Q: What surface of the target does this nanobody cover?

A: It lies across the strands of a YggL family protein from Achromobacter and reaches the helices and loops around them. The structures and binding effects here are all predictions, so experiments might show something different.

Q: Here are the sequences, each numbered straight along its chain, with no antibody numbering scheme.

Target: MPKPKMRTPSFNVPAGKRLDRLTRRQRKKLHVGEFQQFVFEVRALLKEDSSDETLLDSLIDMIESRKLYFGGMVGQSKIDGLVSSAIGSPSDEDRQAVLDWLHKRPEVTEAKAGAFVDAWYGWD

Starting binder: EVQLVESGGGLVQAGGSLRLSCAASGSFLSISLMGWYRQAPGKQRVVVASILPNGFARYSNSVKGRFTISRDNAKNTVYLQMNSLKPEDTAVYYCWLRLTLETKYWGQGTQVTVSS

Computed backbone of the complex, before any changes:
């Protein structure tokens, strides 16, 4: 049996349900267990005189090359958005790759990536 | 600044169909989670459907099998195809989207009325 990575769905599981008592169909319908989907936040600060358009086009190209999607805001010398996966959930390697890419950019003064957040239940 | 423009609401007979659209515009690159809520008279606003950029969708039990959510990422537009409409579906339907963990926007709402 495959050993899942520990992305324990504590407060993200619908109330009154236990994962071990749900059928596969119920888990898929609820987006829990093996059907859980995660996103992570990315924030970056840019040099004040930096052009955002070239950086953003390059960022989108890099993100999509990993079969990921970026959604967010850019402006006022910062980037703030969410990364999701086209094929499931982002991996730890995906998150590190996005961070590493941003840190190599001369336009970027700071970059941070957040913890994985449940895409469906993590928005309180 | 982000604006959401809903369209496609109206009056329809039970059993009929409507397609709602919601286009997002403004200062953003793209959108993470999009969806629809509805609010019936005298009730709380409740989720109808939501969709991730990869096309995975979530539906409330009351609409599953009858409604289909879809999105066009290039146009930043979300759609709700509503089939087999019932009088109980009568509500104001609100488009919403999320850009960041803390940033969420709502449309002004579009009325859907299903007559018997």
């Amino acid at each position: 049996m495959p050993k899942p990575k520990m992305r324990t769905p504590s407060f993200n599981v619908p109330a009154g349900k236990r994962l071990d008592r749900l059928t596969r169909r119920q888990r898929k319908k609820l987006h829990v267990g093996e059907f859980q989907q995660f996103v992570f936040e990315v924030r970056a600060l840019l040099k004040e005189d930096s052009s955002d358009e070239t950086l953003l086009d390059s960022l989108i190209d890099m993100i999509e090359s990993r079969k990921l999607y970026f959604g967010g805001m850019v402006g006022q010398s910062k980037i703030d958005g969410l990364v999701s996966s086209a094929i499931g959930s982002p991996s730890d390697e995906d998150r590190q790759a996005v961070l590493d890419w941003l840190h190599k950019r001369p336009e970027v003064t700071e970059a941070k990536a957040g913890a994985f957040v449940d895409a469906w239940y993590g928005w309180d | 600044e982000v604006q959401l423009v809903e369209s496609g609401g109206g009056l329809v007979q039970a059993g009929g169909s409507l397609r709602l659209s919601c286009a997002a515009s403004g200062s953003f690159l793209s959108i993470s989670l999009m969806g629809w809520y509805r609010q019936a008279p005298g009730k709380q606003r409740v989720v109808v459907a939501s969709i991730l950029p990869n096309g995975f969708a979530r539906y409330s039990n009351s609409v599953k099998g009858r409604f289909t959510i879809s999105r066009d990422n290039a146009k930043n537009t979300v759609y709700l195809q509503m089939n087999s409409l019932k009088p109980e579906d009568t509500a104001v339907y609100y488009c919403w989207l999320r850009l960041t963990l803390e940033t969420k926007y709502w449309g002004q709402g579009t009325q859907v009325t299903v007559s018997s």

What does R98V in the binder's CDR3 do to predicted binding?

A: Nothing. Arginine rests against the target's W123, and valine keeps that contact, while the binder's K104 also reaches W123. The contact apparently does not need arginine's charge. The starting binder remains the parent, the design that mutations are made on and compared with.

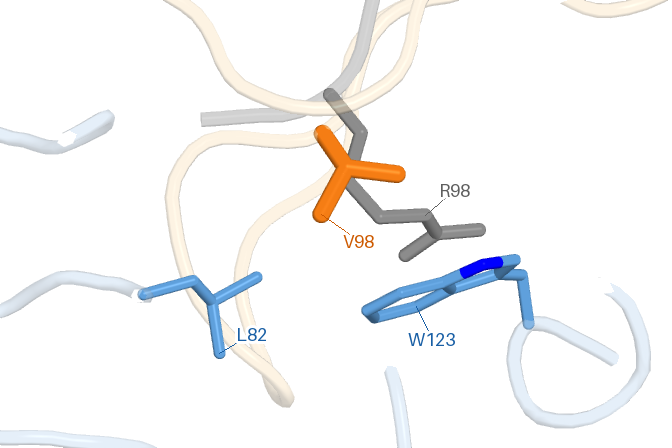
R98V beside target L82 and W123, with the old side chain gray, the new one orange and target residues blue. The close-ups each come from a single predicted structure, whose polar contacts are dashed; the description keeps to bonds found in a majority of the models.

Q: Which way does binding move with R58F, in CDR2?

A: Downward, in the prediction. The parent's arginine lies against the target's H31, W120 and Y121. Phenylalanine might seem a natural partner for those rings, but this design has no reliable bound structure, so contacts cannot explain the decline. The parent stays.

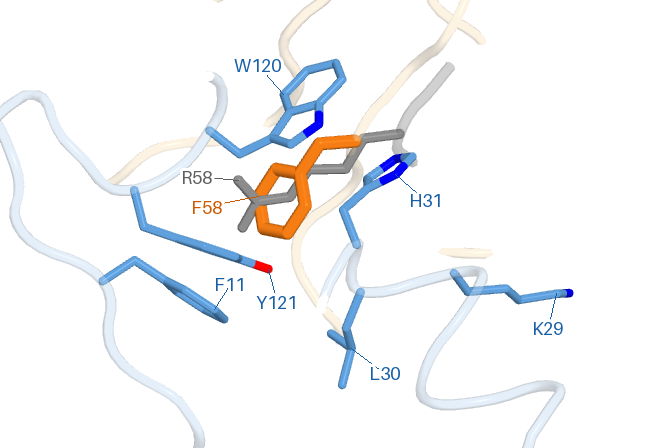
R58F with target H31, W120 and Y121.

Q: Briefly, how does L29Y in CDR1 change binding?

A: It boosts predicted binding. Leucine touches the target's L56, I60 and F70; tyrosine keeps L56 and I60, along with the backbone hydrogen bond to target G72. Its broad ring may cover this hydrophobic patch better. Elsewhere, binder R98 gains a hydrogen bond to the backbone of target W123 and binder L99 meets G72, while binder N54 leaves target Y69. This design becomes the parent.

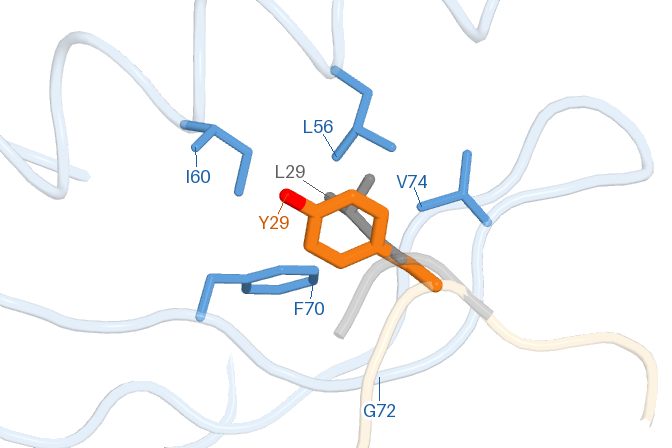
L29Y with target L56, I60, F70 and G72.

Q: With Y29Q at the same position, would the binder hold on more firmly?

A: No, far less firmly, as modelled. Tyrosine lies against the target's L56 and I60, and polar glutamine is probably a poor partner for such greasy side chains. Its own contacts are uncertain, because the design cannot be placed dependably on the target. Y29 stays.

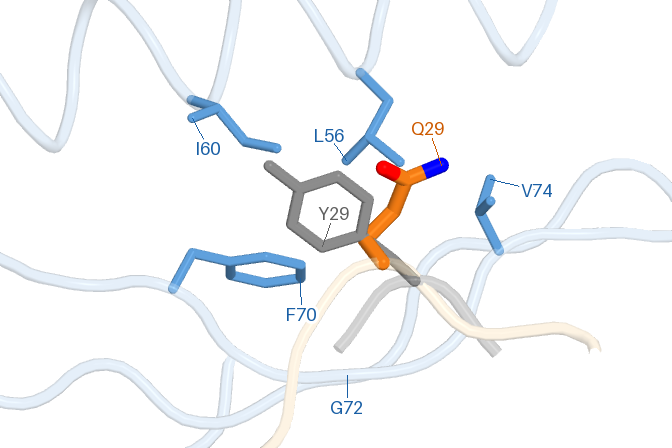
Y29Q with target L56, I60, F70 and G72.

Q: Would E102K in CDR3 help or hurt?

A: It is predicted to hurt. Glutamate only grazes the target's R43, but lysine brings a positive charge close to that positive arginine. Repulsion is the likely cost, and the parent keeps E102.

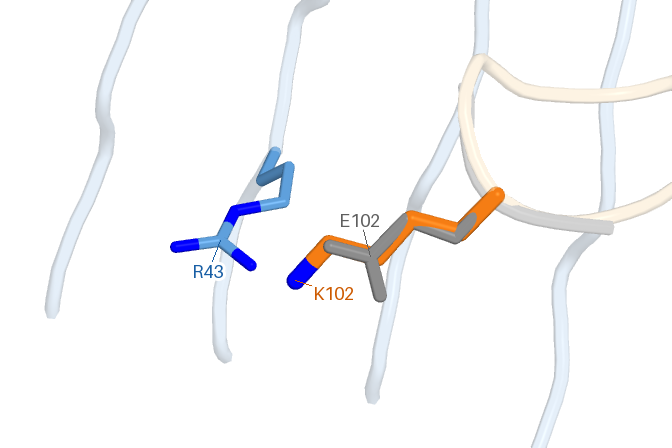
E102K beside target R43.

Q: Give me a verdict on the predicted effect of L101K, next door.

A: None. Leucine contacts the target's E41, L82 and W123, whereas lysine keeps only E41. Binder F56 also loses target W120, and binder R98 loses its hydrogen bond to W123. Attraction between lysine and the acidic E41 may offset these losses. The parent is unchanged.

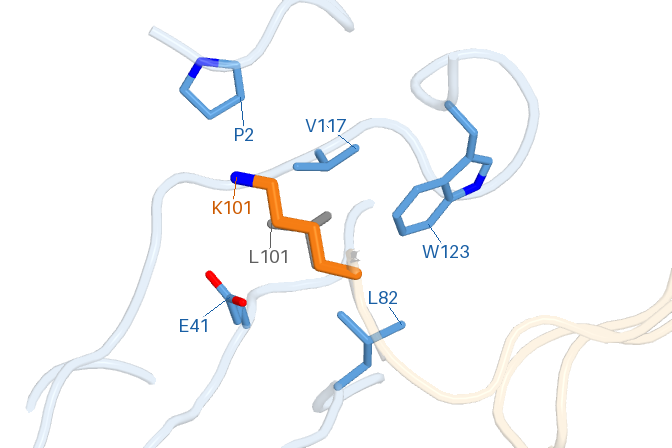
L101K with target E41, L82 and W123.

Q: In which direction does N54G, in CDR2, take binding?

A: Sharply upward, by the prediction. Asparagine touches the target's A86 and hydrogen bonds to the backbone of its S85. Glycine gives up both and merely brushes target Y69, and binder L99 loses target G72. The contacts do not explain the gain. Perhaps glycine, with no side chain and more backbone freedom, relieves crowding or strain in the loop. N54G joins L29Y in the parent.

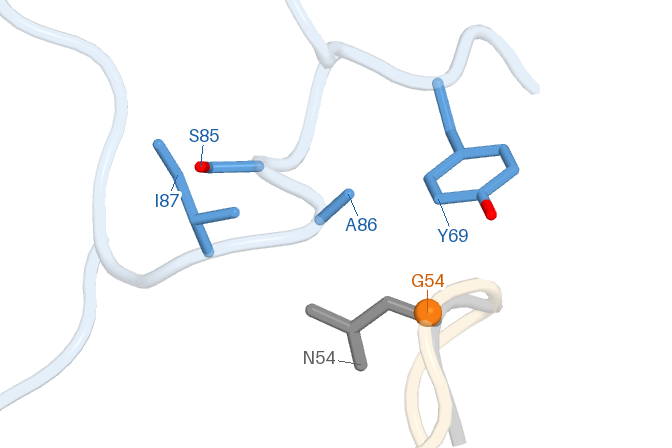
N54G with target Y69, S85 and A86.

Q: What does R58I in CDR2 do?

A: It strengthens computed binding. In this parent, arginine touches the target's W120 and Y121. Isoleucine keeps both and adds the target's F11, L30 and H31, while binder framework residue V47 gains target P9 and F11. A compact side chain seems to fit this largely hydrophobic site better than a long, charged one. R58I is carried forward.

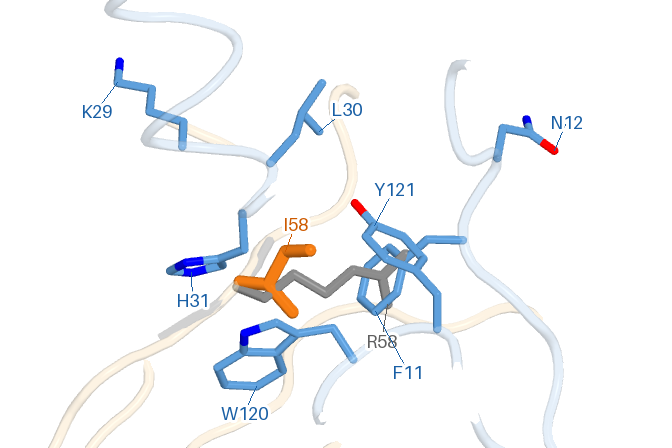
R58I among target F11, L30, H31, W120 and Y121.

Q: Would F56N, in the same loop, give a firmer hold?

A: No, the expected hold is about as firm as before. Phenylalanine spreads over the target's H31, Q37, A86, I87 and W120. Asparagine replaces all that with a hydrogen bond to Q37, which may compensate for the lost packing. The parent keeps F56.

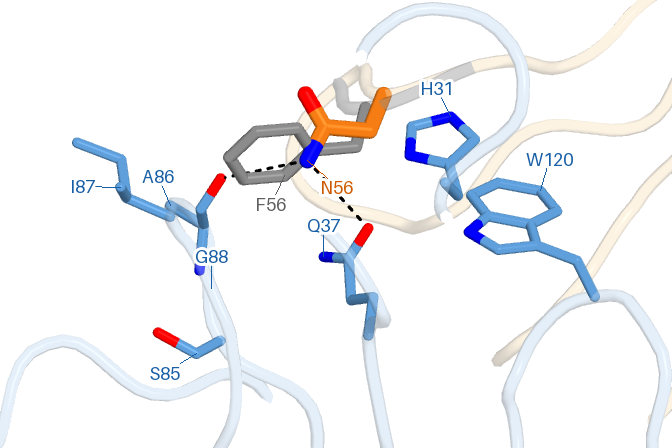
F56N with target H31, Q37, A86, I87 and W120.

Q: Does S27M in CDR1 help or hurt the interaction?

A: Neither, really, in the prediction. Serine and methionine both just skim the target's M73, so the longer side chain seems to find little to hold. A new contact between binder K104 and target T8 brings no clear benefit, and the parent stays.

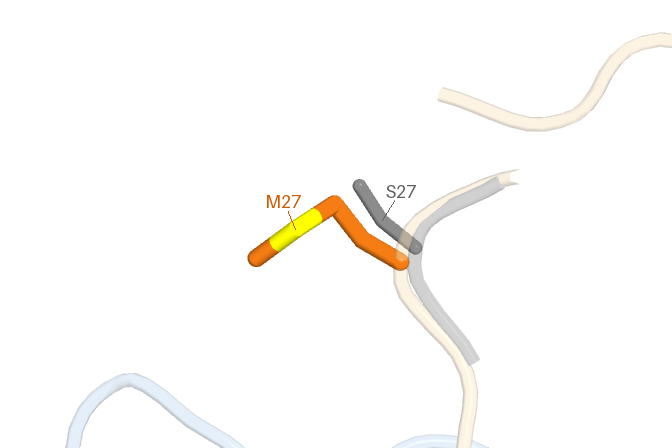
S27M, with no target residue near enough to be drawn.

Q: What is the predicted consequence of P53K in CDR2?

A: None. Like proline, lysine leans on the target's Y69, and it adds a hydrogen bond to the backbone of target F70, but binder S30 loses its own bond to that backbone. Binder S32 and L101 gain hydrogen bonds to target L82 and E41, respectively, and binder S50 meets target F11. The rearrangement appears to balance out, and P53 stays.

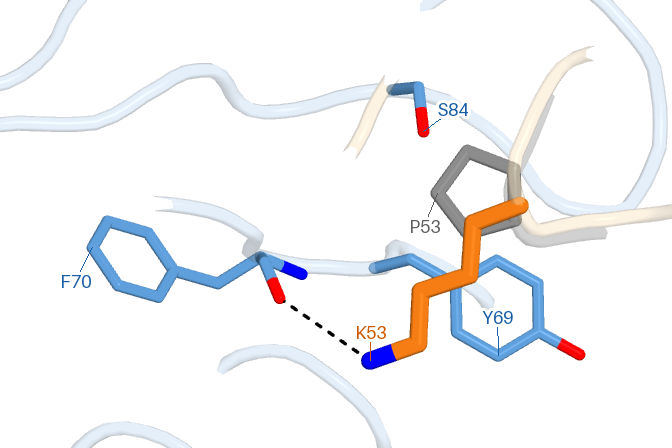
P53K with target Y69, F70 and S84.

Q: Does binding go up or down with L52W, also in CDR2?

A: Steeply down, as computed. Leucine sits against the target's A119 and W120. Tryptophan reaches the target's V39, L82, S84, A119 and W123 and hydrogen bonds to the A119 backbone, but leaves W120. Binder V47, S50 and R98 also lose target P9, W120 and L82, respectively. The bulky ring may make its contacts by pushing the surrounding interface out of place. The parent keeps L52.

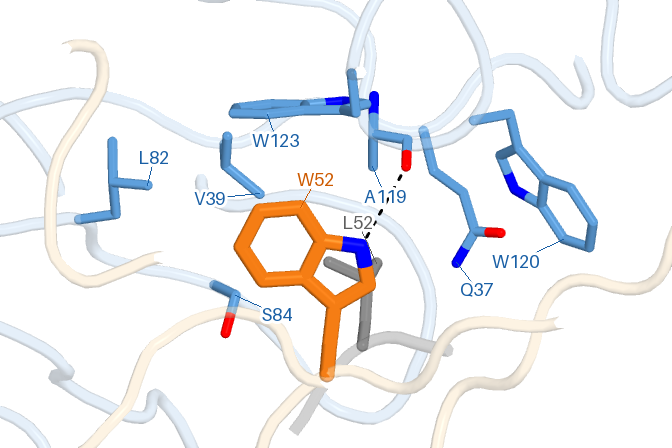
L52W among target V39, L82, S84, A119, W120 and W123.

Q: How does Y29L, which restores the original CDR1 residue, change binding?

A: It erodes predicted binding. Tyrosine now contacts the target's L56, I60 and F70, while leucine reaches only I60. The backbone bond to target G72 survives, but binder S32 loses its hydrogen bond to the backbone of target G71. The larger ring seems to matter even with CDR2 altered, and Y29 stays.

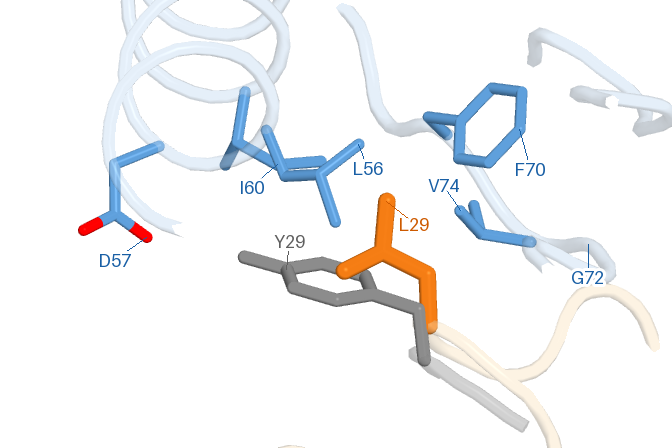
Y29L with target L56, I60, F70 and G72.

Q: Would the binder grip more firmly with I58N in CDR2?

A: No, about as firmly as the parent, by the prediction. Asparagine loses the target's L30 but still touches its F11, H31 and W120, and trades packing against its Y121 for a hydrogen bond. Binder S50 and K104 gain target F11 and T8, respectively. Since isoleucine beats arginine and phenylalanine trails arginine, modest size may count for more here than hydrophobicity. I58 stays.

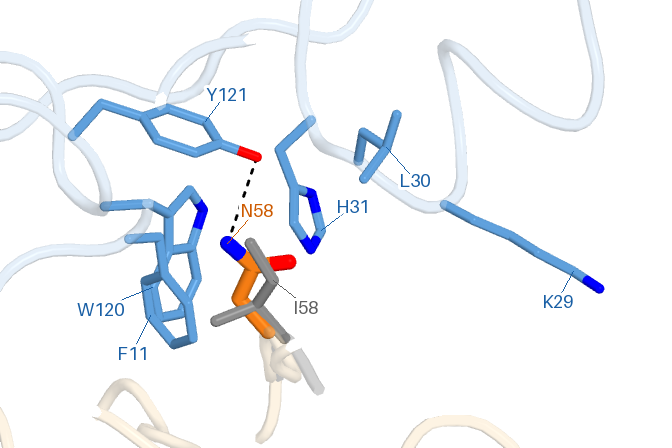
I58N among target F11, L30, H31, W120 and Y121.

Q: Is T100I in CDR3 a help or a hindrance?

A: A large hindrance to predicted binding. Threonine lies against the target's M73 and D80. Isoleucine is bigger and has no hydroxyl, which may suit the acidic D80 poorly, but there is no trustworthy bound arrangement to check that against. The parent keeps T100.

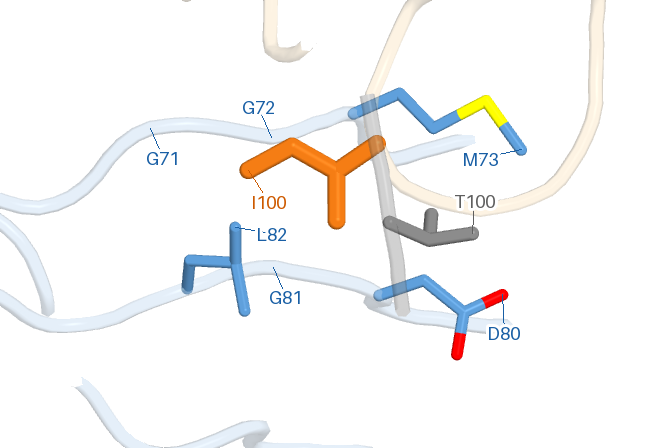
T100I with target M73, D80 and L82.

Q: Which word describes the modelled effect of F56L in CDR2?

A: Decline. Of phenylalanine's target partners, H31, Q37, A86, I87 and W120, leucine retains only A86, and binder I58 loses target L30. Leucine apparently offers neither the ring's reach nor the hydrogen bond that asparagine makes. F56 stays.

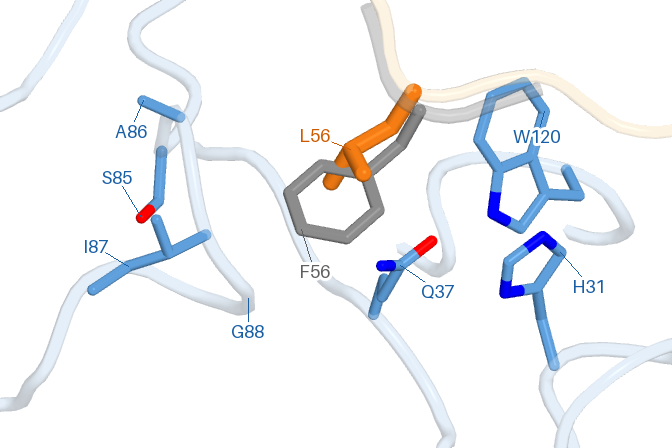
F56L with target H31, Q37, A86, I87 and W120.

Q: What direction does binding take with P53V, in the same loop?

A: Neither up nor down, as predicted. Valine takes over proline's contact with the target's Y69. As with lysine, binder S32 and L101 gain hydrogen bonds to target L82 and E41, while binder S30 loses its bond to target F70. Binder V47 also leaves target P9. The position looks tolerant, and the parent stands.

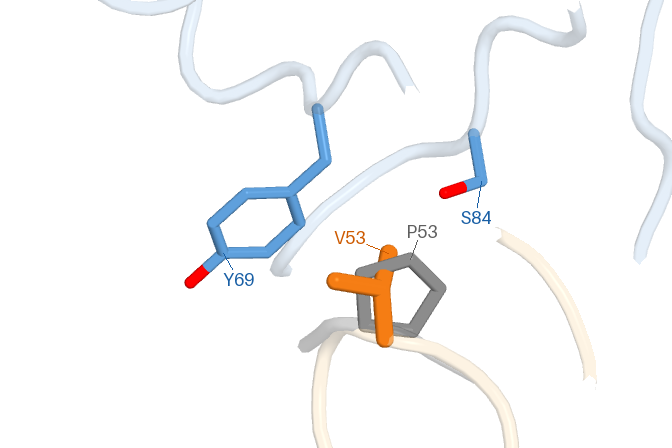
P53V with target Y69 and S84.

Q: Which design comes out best overall?

A: The one carrying L29Y, N54G and R58I. It is predicted to bind far better than the starting binder, and its interface is modelled with confidence.

Its sequence: EVQLVESGGGLVQAGGSLRLSCAASGSFYSISLMGWYRQAPGKQRVVVASILPGGFAIYSNSVKGRFTISRDNAKNTVYLQMNSLKPEDTAVYYCWLRLTLETKYWGQGTQVTVSS

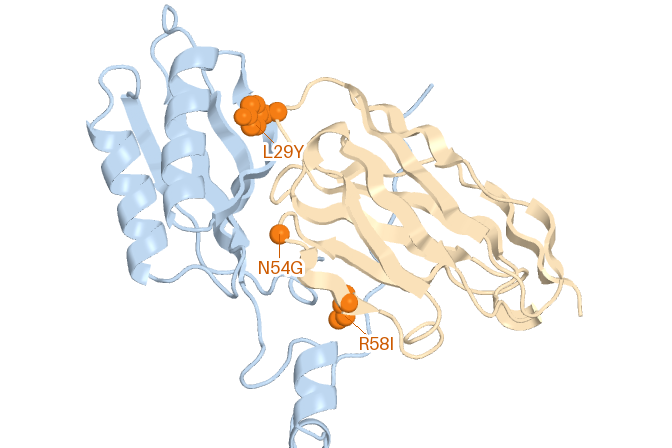
The whole final complex, with the target pale blue, the binder pale orange and the changes L29Y, N54G and R58I as orange spheres.

Q: So what does this target want from a binder?

A: In CDR1, the predictions favor tyrosine at binder position 29 against the target's L56, I60 and F70, with the backbones of binder residues 29 and 30 bonded to target G72. In CDR2, they favor glycine at 54, leucine at 52 against target A119 and W120, and a compact residue at 58, isoleucine or asparagine, among target F11, H31, W120 and Y121. Binder position 56 does equally well with a broad phenylalanine or an asparagine that bonds to target Q37. In CDR3, they favor keeping the small, polar threonine at 100 beside target M73 and D80.

Binder positions 27, 53, 98 and 101 tolerate the mutations tried without gaining from them. The predictions argue against glutamine or leucine at 29, bulky rings at 52 and 58, leucine at 56, isoleucine at 100, and a positive charge at 102 next to the target's R43.